The starting design was a 114-residue nanobody directed against a bacterial nucleoside 2-deoxyribosyltransferase. No binding was measured for this work; every structure and outcome is a computed prediction.

Target sequence: MAKNKVIYLSGPIMDEHLGEARAWREKAKELLRGEFKLLDPMRRKFEDHQVDSSNEIVEFDLQDIRDADIILVNYNKPSIGTSMEVFYAAHNLGKFVVAFSPFEFKDCSPWMVRYCTKILPSLESSCSYIINHFSSDIDRYE

Starting nanobody sequence: QVQLVESGGGLVQVGGSLRLSCVVSGSVFRLPLMGWYRQAPGKRREMVADIFFTGSTSYAGSVKGRFTISRDNAKKTSYLQMNNVKPEDTGVYYCRLLTKDDYWGQGTQVTVSS

Predicted starting complex, target first:
């Protein structure tokens, strides 16, 4: 049996916006309906409340990216961390990067245009794209 | 300009084996997803197999256990190993490269005869 594809959930995680960071990731889990293995970087913050090492946090996130087939990127508001994750995933590792952003293609940064395989207008459209193209057990036609 | 060139098609007997290759040439940044599709006369072009840059694969149910997709990233090449072929595997096989743009090869004919 083929294994489920692995998706890393990339996006800003800021202390004053933890609710927003968690909410879209929980919605992604709901929309993808267990058809994929999801690597949520926020899972580790519950497991190690005493770790205060930027280097360790970054290395765990980079390992998740190495393990993923698809990177799902919340680009509603660009961040340094998210942009570096997209660069690593696409430039170094050749990953399939699906970003959602409120900006039209012509208004996106050249870095985003170069490194995102697809740029879509919403989380919902991004998850639909992923399901339609990468779910197991669905006959696909072109 | 990006080009996909298939090779390895031809006549094969039922139960036999055939290996298809697809080489990507031209100016392309990365090859995140390569695939193989097929089209029999009068039918829609259907997915056979695909493979992510990571090596993660998917297969159509009708070919699981008989066909194997693989890729050589250094050579920008994907392979479709077709084993235990059946008459229903007959068709034109197309290489696909899915990036920001969607690229297709010209196709190679596979004919399964008894």

Residues are numbered sequentially along each chain, without an antibody numbering scheme. In the starting model, binder Pro32 and Leu33 (CDR1), Phe52 (CDR2) and Leu98 (CDR3) gathered around target Phe96, with Leu33 and Phe52 also reaching target Phe134. Binder Arg30 and Lys100 formed hydrogen bonds to the target backbone, while the framework lay against the target's C-terminal tail. Each trial was compared with the parent sequence, meaning the best design up to that point.

## Trial 1: Phe53 to Leu

Under Phe53 to Leu in CDR2, the interface was predicted to become stronger. Phe had rested against target Leu93 and Gly94, whereas Leu kept only Gly94. Elsewhere, binder Thr99 and Lys100 lost hydrogen bonds to target Lys118 and Cys116, respectively. These losses did not explain the gain. The substitution was carried forward.

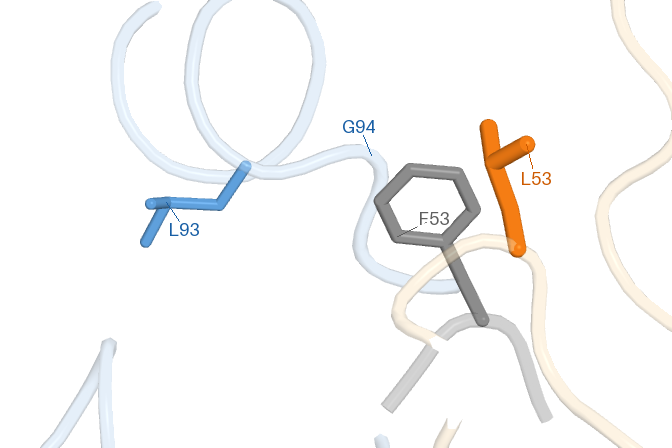
Phe53 to Leu beside target Leu93 and Gly94, with the old side chain in gray, the new one in orange and target residues in blue. Here and below, any dashes link polar atoms that lie close in one sampled model; some don't hold up in repeat predictions, and the text doesn't count them.

## Trial 2: Phe52 to Trp

Introducing Phe52 to Trp into CDR2 greatly decreased predicted affinity. Trp met the same target residues as Phe (Lys5, Asp69, Ile70, Phe96 and Phe134), but the pose shifted. Binder Thr54 moved from target Lys95 to Asp69, and binder Pro32 and Leu33 lost packing. The larger ring probably could not fit without displacing its neighbours. The parent was kept.

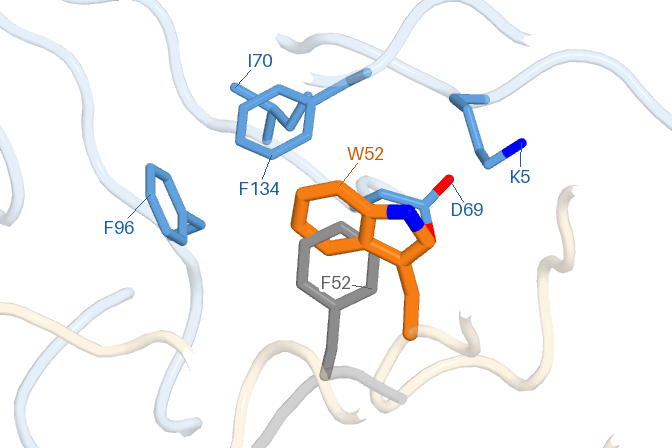
Phe52 to Trp among target Lys5, Asp69, Ile70, Phe96 and Phe134.

## Trial 3: Asp50 to Asn

Asp50 to Asn in CDR2 rendered the binder far less potent in the prediction. Asp50, paired with target Arg140 at the start, formed a salt bridge with target Lys5 in this parent. With Asn, no reliable binding mode emerged. Asn is similar in size but neutral, which suggested that the charge mattered. The substitution was dropped.

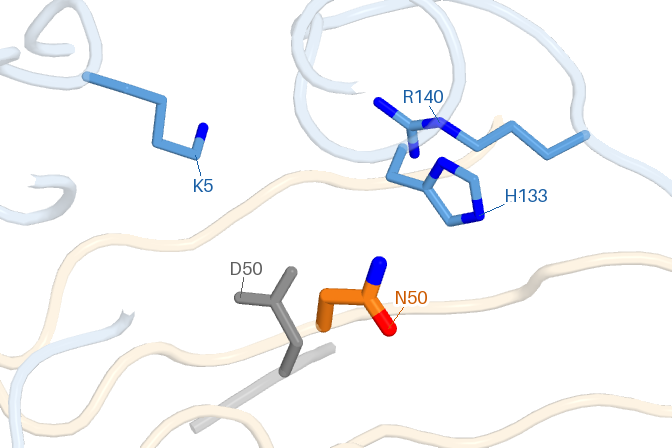
Asp50 to Asn with target Lys5, His133 and Arg140.

## Trial 4: Pro32 to Leu

Pro32 to Leu in CDR1 made for a better predicted binder. Both residues lay against target Phe96 and Thr117, and the longer, more flexible Leu may have covered this surface more effectively. Binder Ser56 gained a hydrogen bond to target Lys3, although binder Leu33 and Phe52 lost contact with target Phe96. The variant became the parent sequence.

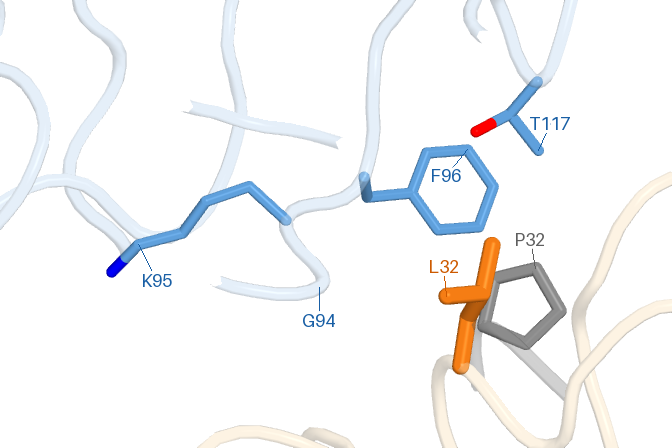
Pro32 to Leu near target Gly94, Lys95, Phe96 and Thr117.

## Trial 5: Ser58 to Gly

With Ser58 to Gly in CDR2, the modelled interface became neither appreciably stronger nor weaker. Ser had only grazed target Lys3 and Lys5, so there was probably little to lose when Gly made no lasting contact. Binder Ser56 lost its bond to target Lys3, while framework Arg44 gained one to the backbone of target Asp139. Ser was retained.

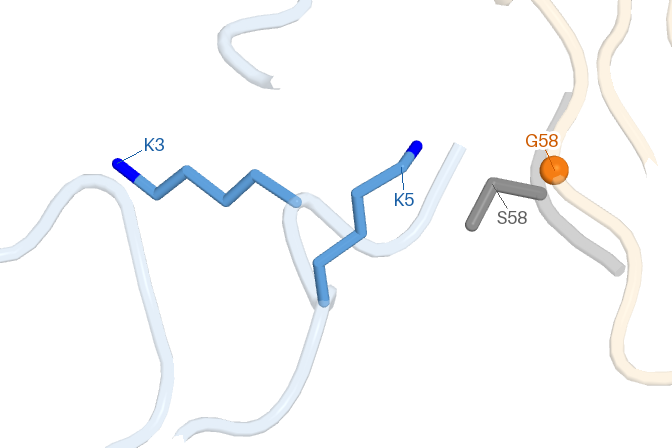
Ser58 to Gly beside target Lys3 and Lys5.

## Trial 6: Phe29 to Val and Leu53 to Phe

Introducing Phe29 to Val (CDR1) together with Leu53 to Phe (CDR2) decreased computed affinity. Val lost the marginal contact that Phe29 had made with target Arg114. The restored Phe53 sat more firmly on target Gly94, but binder Ser56 lost its bond to target Lys3. The result was consistent with trial 1, though it could not be assigned to either substitution. Neither was kept.

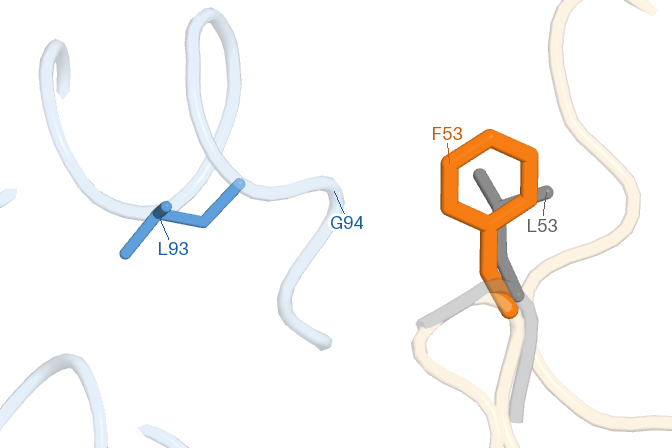
Leu53 to Phe beside target Leu93 and Gly94.

## Trial 7: Asp50 to Glu

Asp50 to Glu was predicted to render the binder far less potent than the parent. Asp had paired with target Lys5, whereas the Glu variant could not be placed with confidence. Glu keeps the charge but adds a methylene group. Taken with the Asn result, this implied a need for both a negative charge and a short reach. Asp remained.

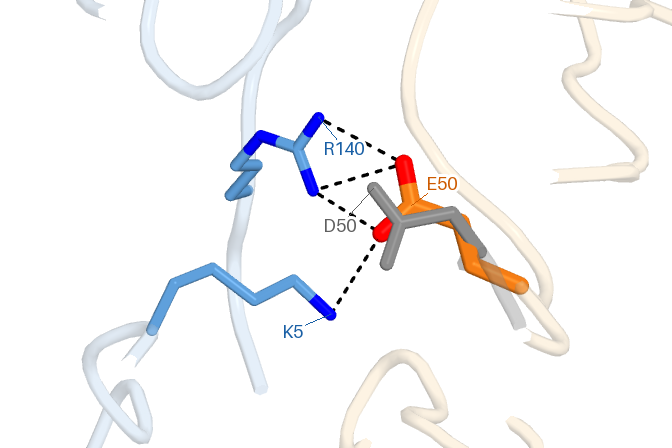
Asp50 to Glu with target Lys5 and Arg140.

## Trial 8: Phe52 to Pro

Phe52 to Pro made for a much worse binder in the model. Phe had packed against target Lys5, Asp69, Ile70 and Phe134, while Pro yielded no dependable pose. Pro removes the aromatic surface and constrains the backbone, and either effect could have contributed. The parent was unchanged.

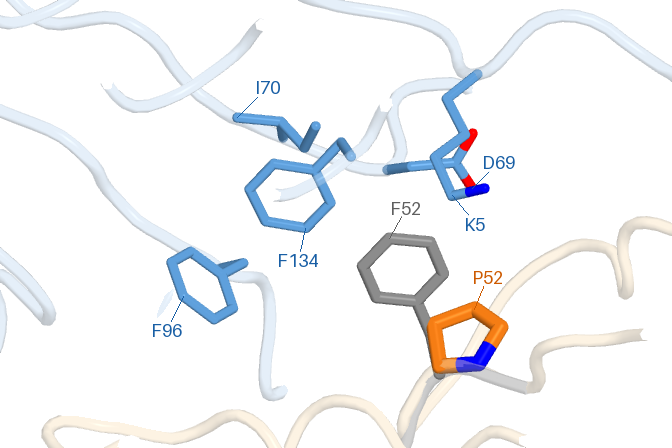
Phe52 to Pro, overlaid on the parent's pose, with target Lys5, Asp69, Ile70, Phe96 and Phe134.

## Trial 9: Phe29 to Tyr and Leu33 to Phe

Under Phe29 to Tyr and Leu33 to Phe, both in CDR1, the predicted interface became stronger. Phe29 had brushed target Arg114, and Tyr added only light contacts with target Ala90 and Tyr115. Leu33 had packed against target Phe134, whereas Phe also reached target Lys5 and Phe96. Binder Arg96 gained a hydrogen bond to target His133. Fuller aromatic packing was a plausible cause, but neither substitution was tested alone. Both were carried forward.

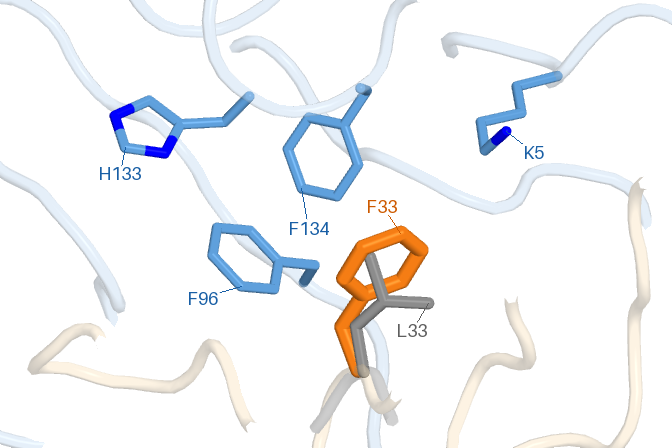
Leu33 to Phe among target Lys5, Phe96, His133 and Phe134.

## Trial 10: Leu98 to Phe

Introducing Leu98 to Phe into CDR3 lowered predicted affinity. Phe kept the contacts of Leu with target Phe96, His133 and Phe134 and added Tyr129, but the backbone of binder Lys100 lost its hydrogen bond to target Lys118. The bulkier ring may have nudged the loop out of position. Leu was retained.

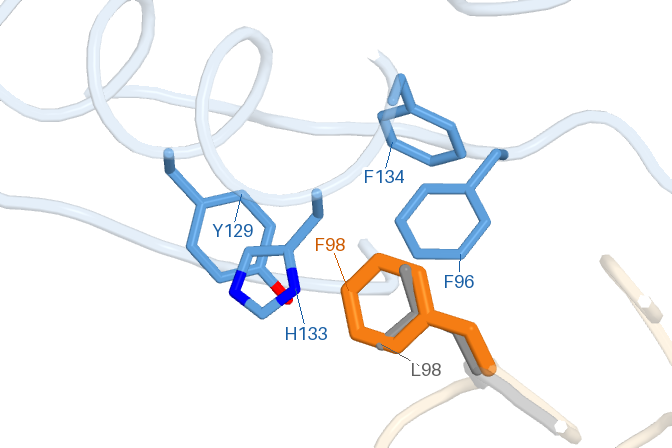
Leu98 to Phe among target Phe96, Tyr129, His133 and Phe134.

## Trial 11: Ser58 to Asp

Ser58 to Asp left the binder far less potent, according to the prediction. In this parent Ser formed a hydrogen bond with target Lys5, and the Asp variant had no well-defined pose. An acid beside a lysine might seem favourable, and the contacts did not explain the result. Since Gly had been tolerated earlier, added bulk or charge near binder Asp50 was a possible cause. The substitution was dropped.

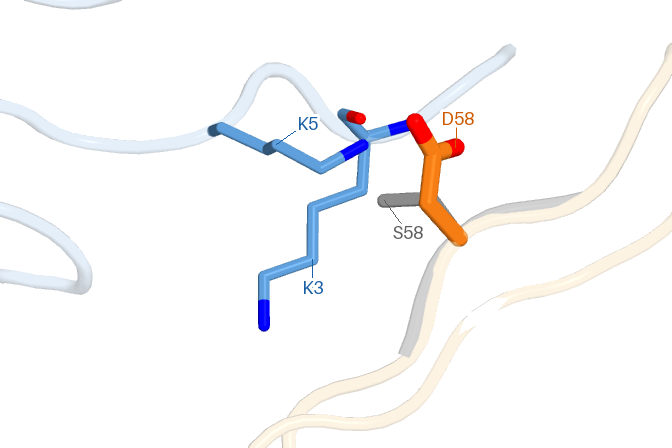
Ser58 to Asp, overlaid on the parent's pose, with target Lys3 and Lys5.

## Trial 12: Phe52 to Gly

Phe52 to Gly made for a far worse predicted binder. The packing against target Lys5, Asp69, Ile70 and Phe134 disappeared, and binder Thr54, Ser56 and Arg96 lost contacts with target Lys95, Asp69 and His133, respectively. Together with Trp and Pro, this pointed to a site closely matched to a phenyl ring. Phe was kept.

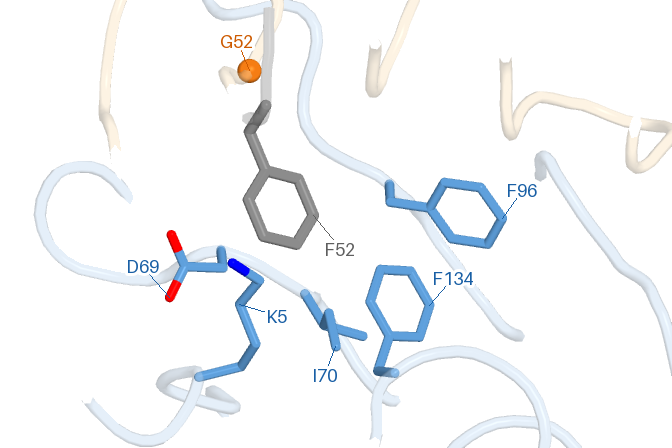
Phe52 to Gly among target Lys5, Asp69, Ile70, Phe96 and Phe134.

## Trial 13: Ser56 to Gln

Under Ser56 to Gln in CDR2, the computed interface became weaker. Ser had formed hydrogen bonds with target Lys3 and Asp69, whereas Gln merely skimmed Asp69. The loss of these polar bonds without replacement probably accounted for the decline. The parent was retained.

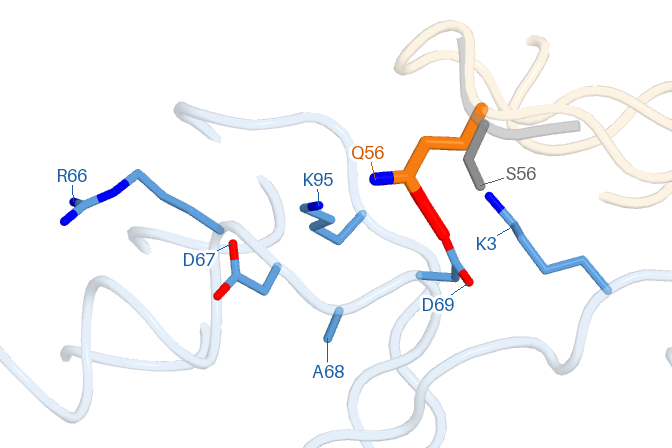
Ser56 to Gln near target Lys3, Asp67, Asp69 and Lys95.

## Trial 14: Asp102 to Tyr

Introducing Asp102 to Tyr into CDR3 sharply decreased predicted affinity. Asp had made only slight contact with target His133, yet the Tyr variant gave no trustworthy pose. That contact did not account for so large an effect, and Asp may instead have supported the shape of the loop. The substitution was dropped.

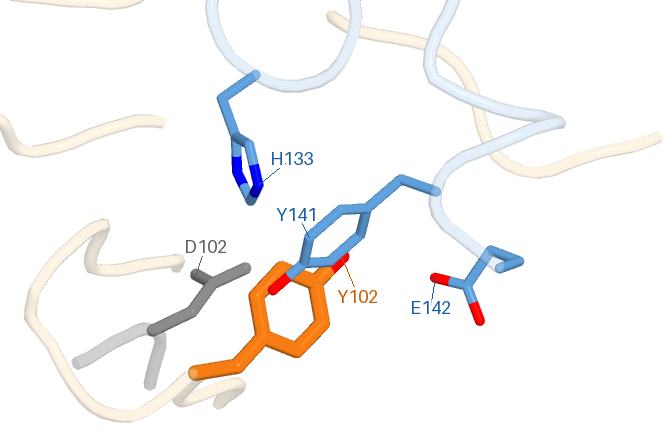
Asp102 to Tyr, overlaid on the parent's pose, with target His133, Tyr141 and Glu142.

## Trial 15: Ser56 to Arg

Ser56 to Arg was predicted to leave the binder about as potent as the parent. In place of the Ser bonds to target Lys3 and Asp69, Arg formed a salt bridge with Asp69 and a hydrogen bond to the backbone of target Asn4. It also brought positive charge close to Lys3, and this repulsion may have offset the gains. Ser remained.

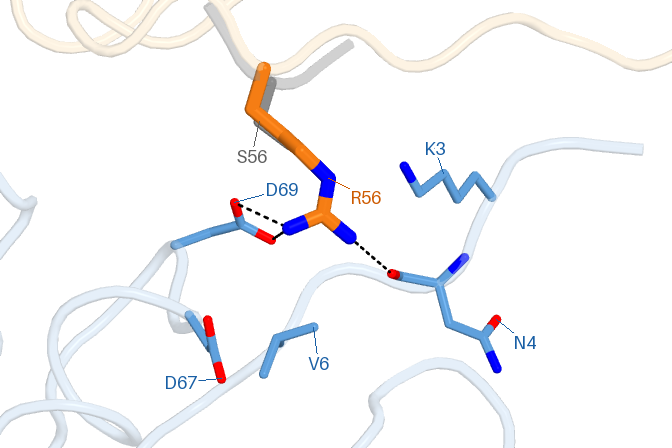
Ser56 to Arg with target Lys3, Asn4, Val6, Asp67 and Asp69.

## Trial 16: Thr99 to Ser

Thr99 to Ser in CDR3 made for an essentially unchanged binder in the model. Both residues lightly touched target Phe96, Thr117 and Tyr129, suggesting that the methyl group of Thr contributed little. The parent was kept.

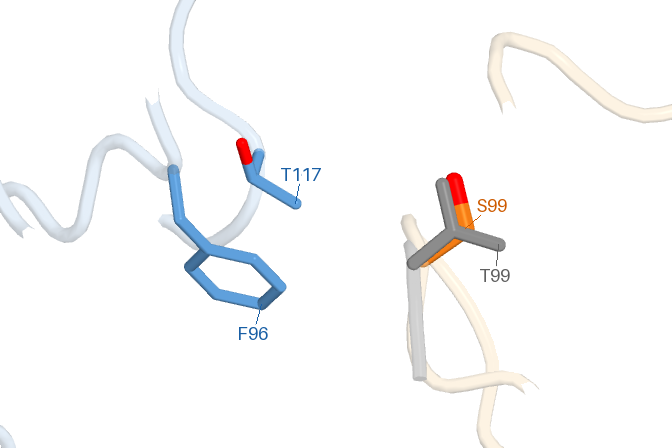
Thr99 to Ser beside target Phe96 and Thr117.

## Final design and target preferences

The best design came from trial 9 and carried Phe29 to Tyr, Pro32 to Leu, Leu33 to Phe and Phe53 to Leu. It was predicted to bind far better than the starting design, with a confidently modelled interface.

Final nanobody sequence: QVQLVESGGGLVQVGGSLRLSCVVSGSVYRLLFMGWYRQAPGKRREMVADIFLTGSTSYAGSVKGRFTISRDNAKKTSYLQMNNVKPEDTGVYYCRLLTKDDYWGQGTQVTVSS

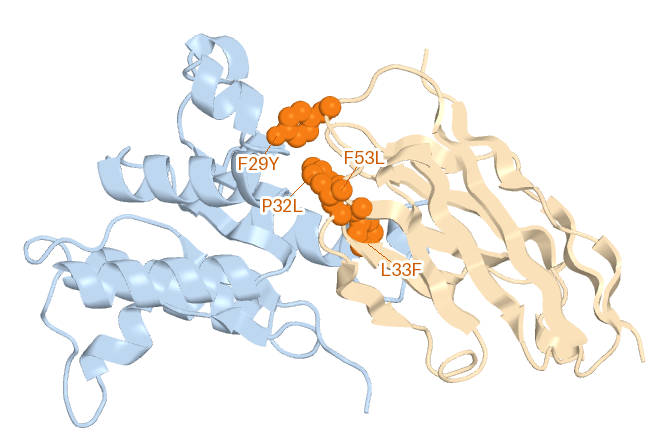
The final complex, with the target in pale blue, the binder in pale orange and side chains that differ from the start as orange spheres.

The predictions favoured closely fitted hydrophobic side chains around target Phe96 and Phe134: Leu at binder positions 32 and 98, and Phe at 52. Phe33 joined this cluster, although it was favoured only in combination with Tyr29. At the edge, beside target Gly94, Leu was preferred to Phe at binder position 53.

Around target Lys3, Lys5 and Asp69, the predictions favoured Asp at binder position 50, a small neutral residue at 58, and a side chain at 56 that bonded to Asp69, as Ser and Arg did. Binder Arg30, Arg96 and Lys100 bonded to the target backbone but were never varied, while position 99 accepted Thr or Ser.

The modelled results argued against replacing binder Asp50 or Phe52, even with similar residues, and against Gln at 56, Asp at 58, Phe at 98 or Tyr at 102.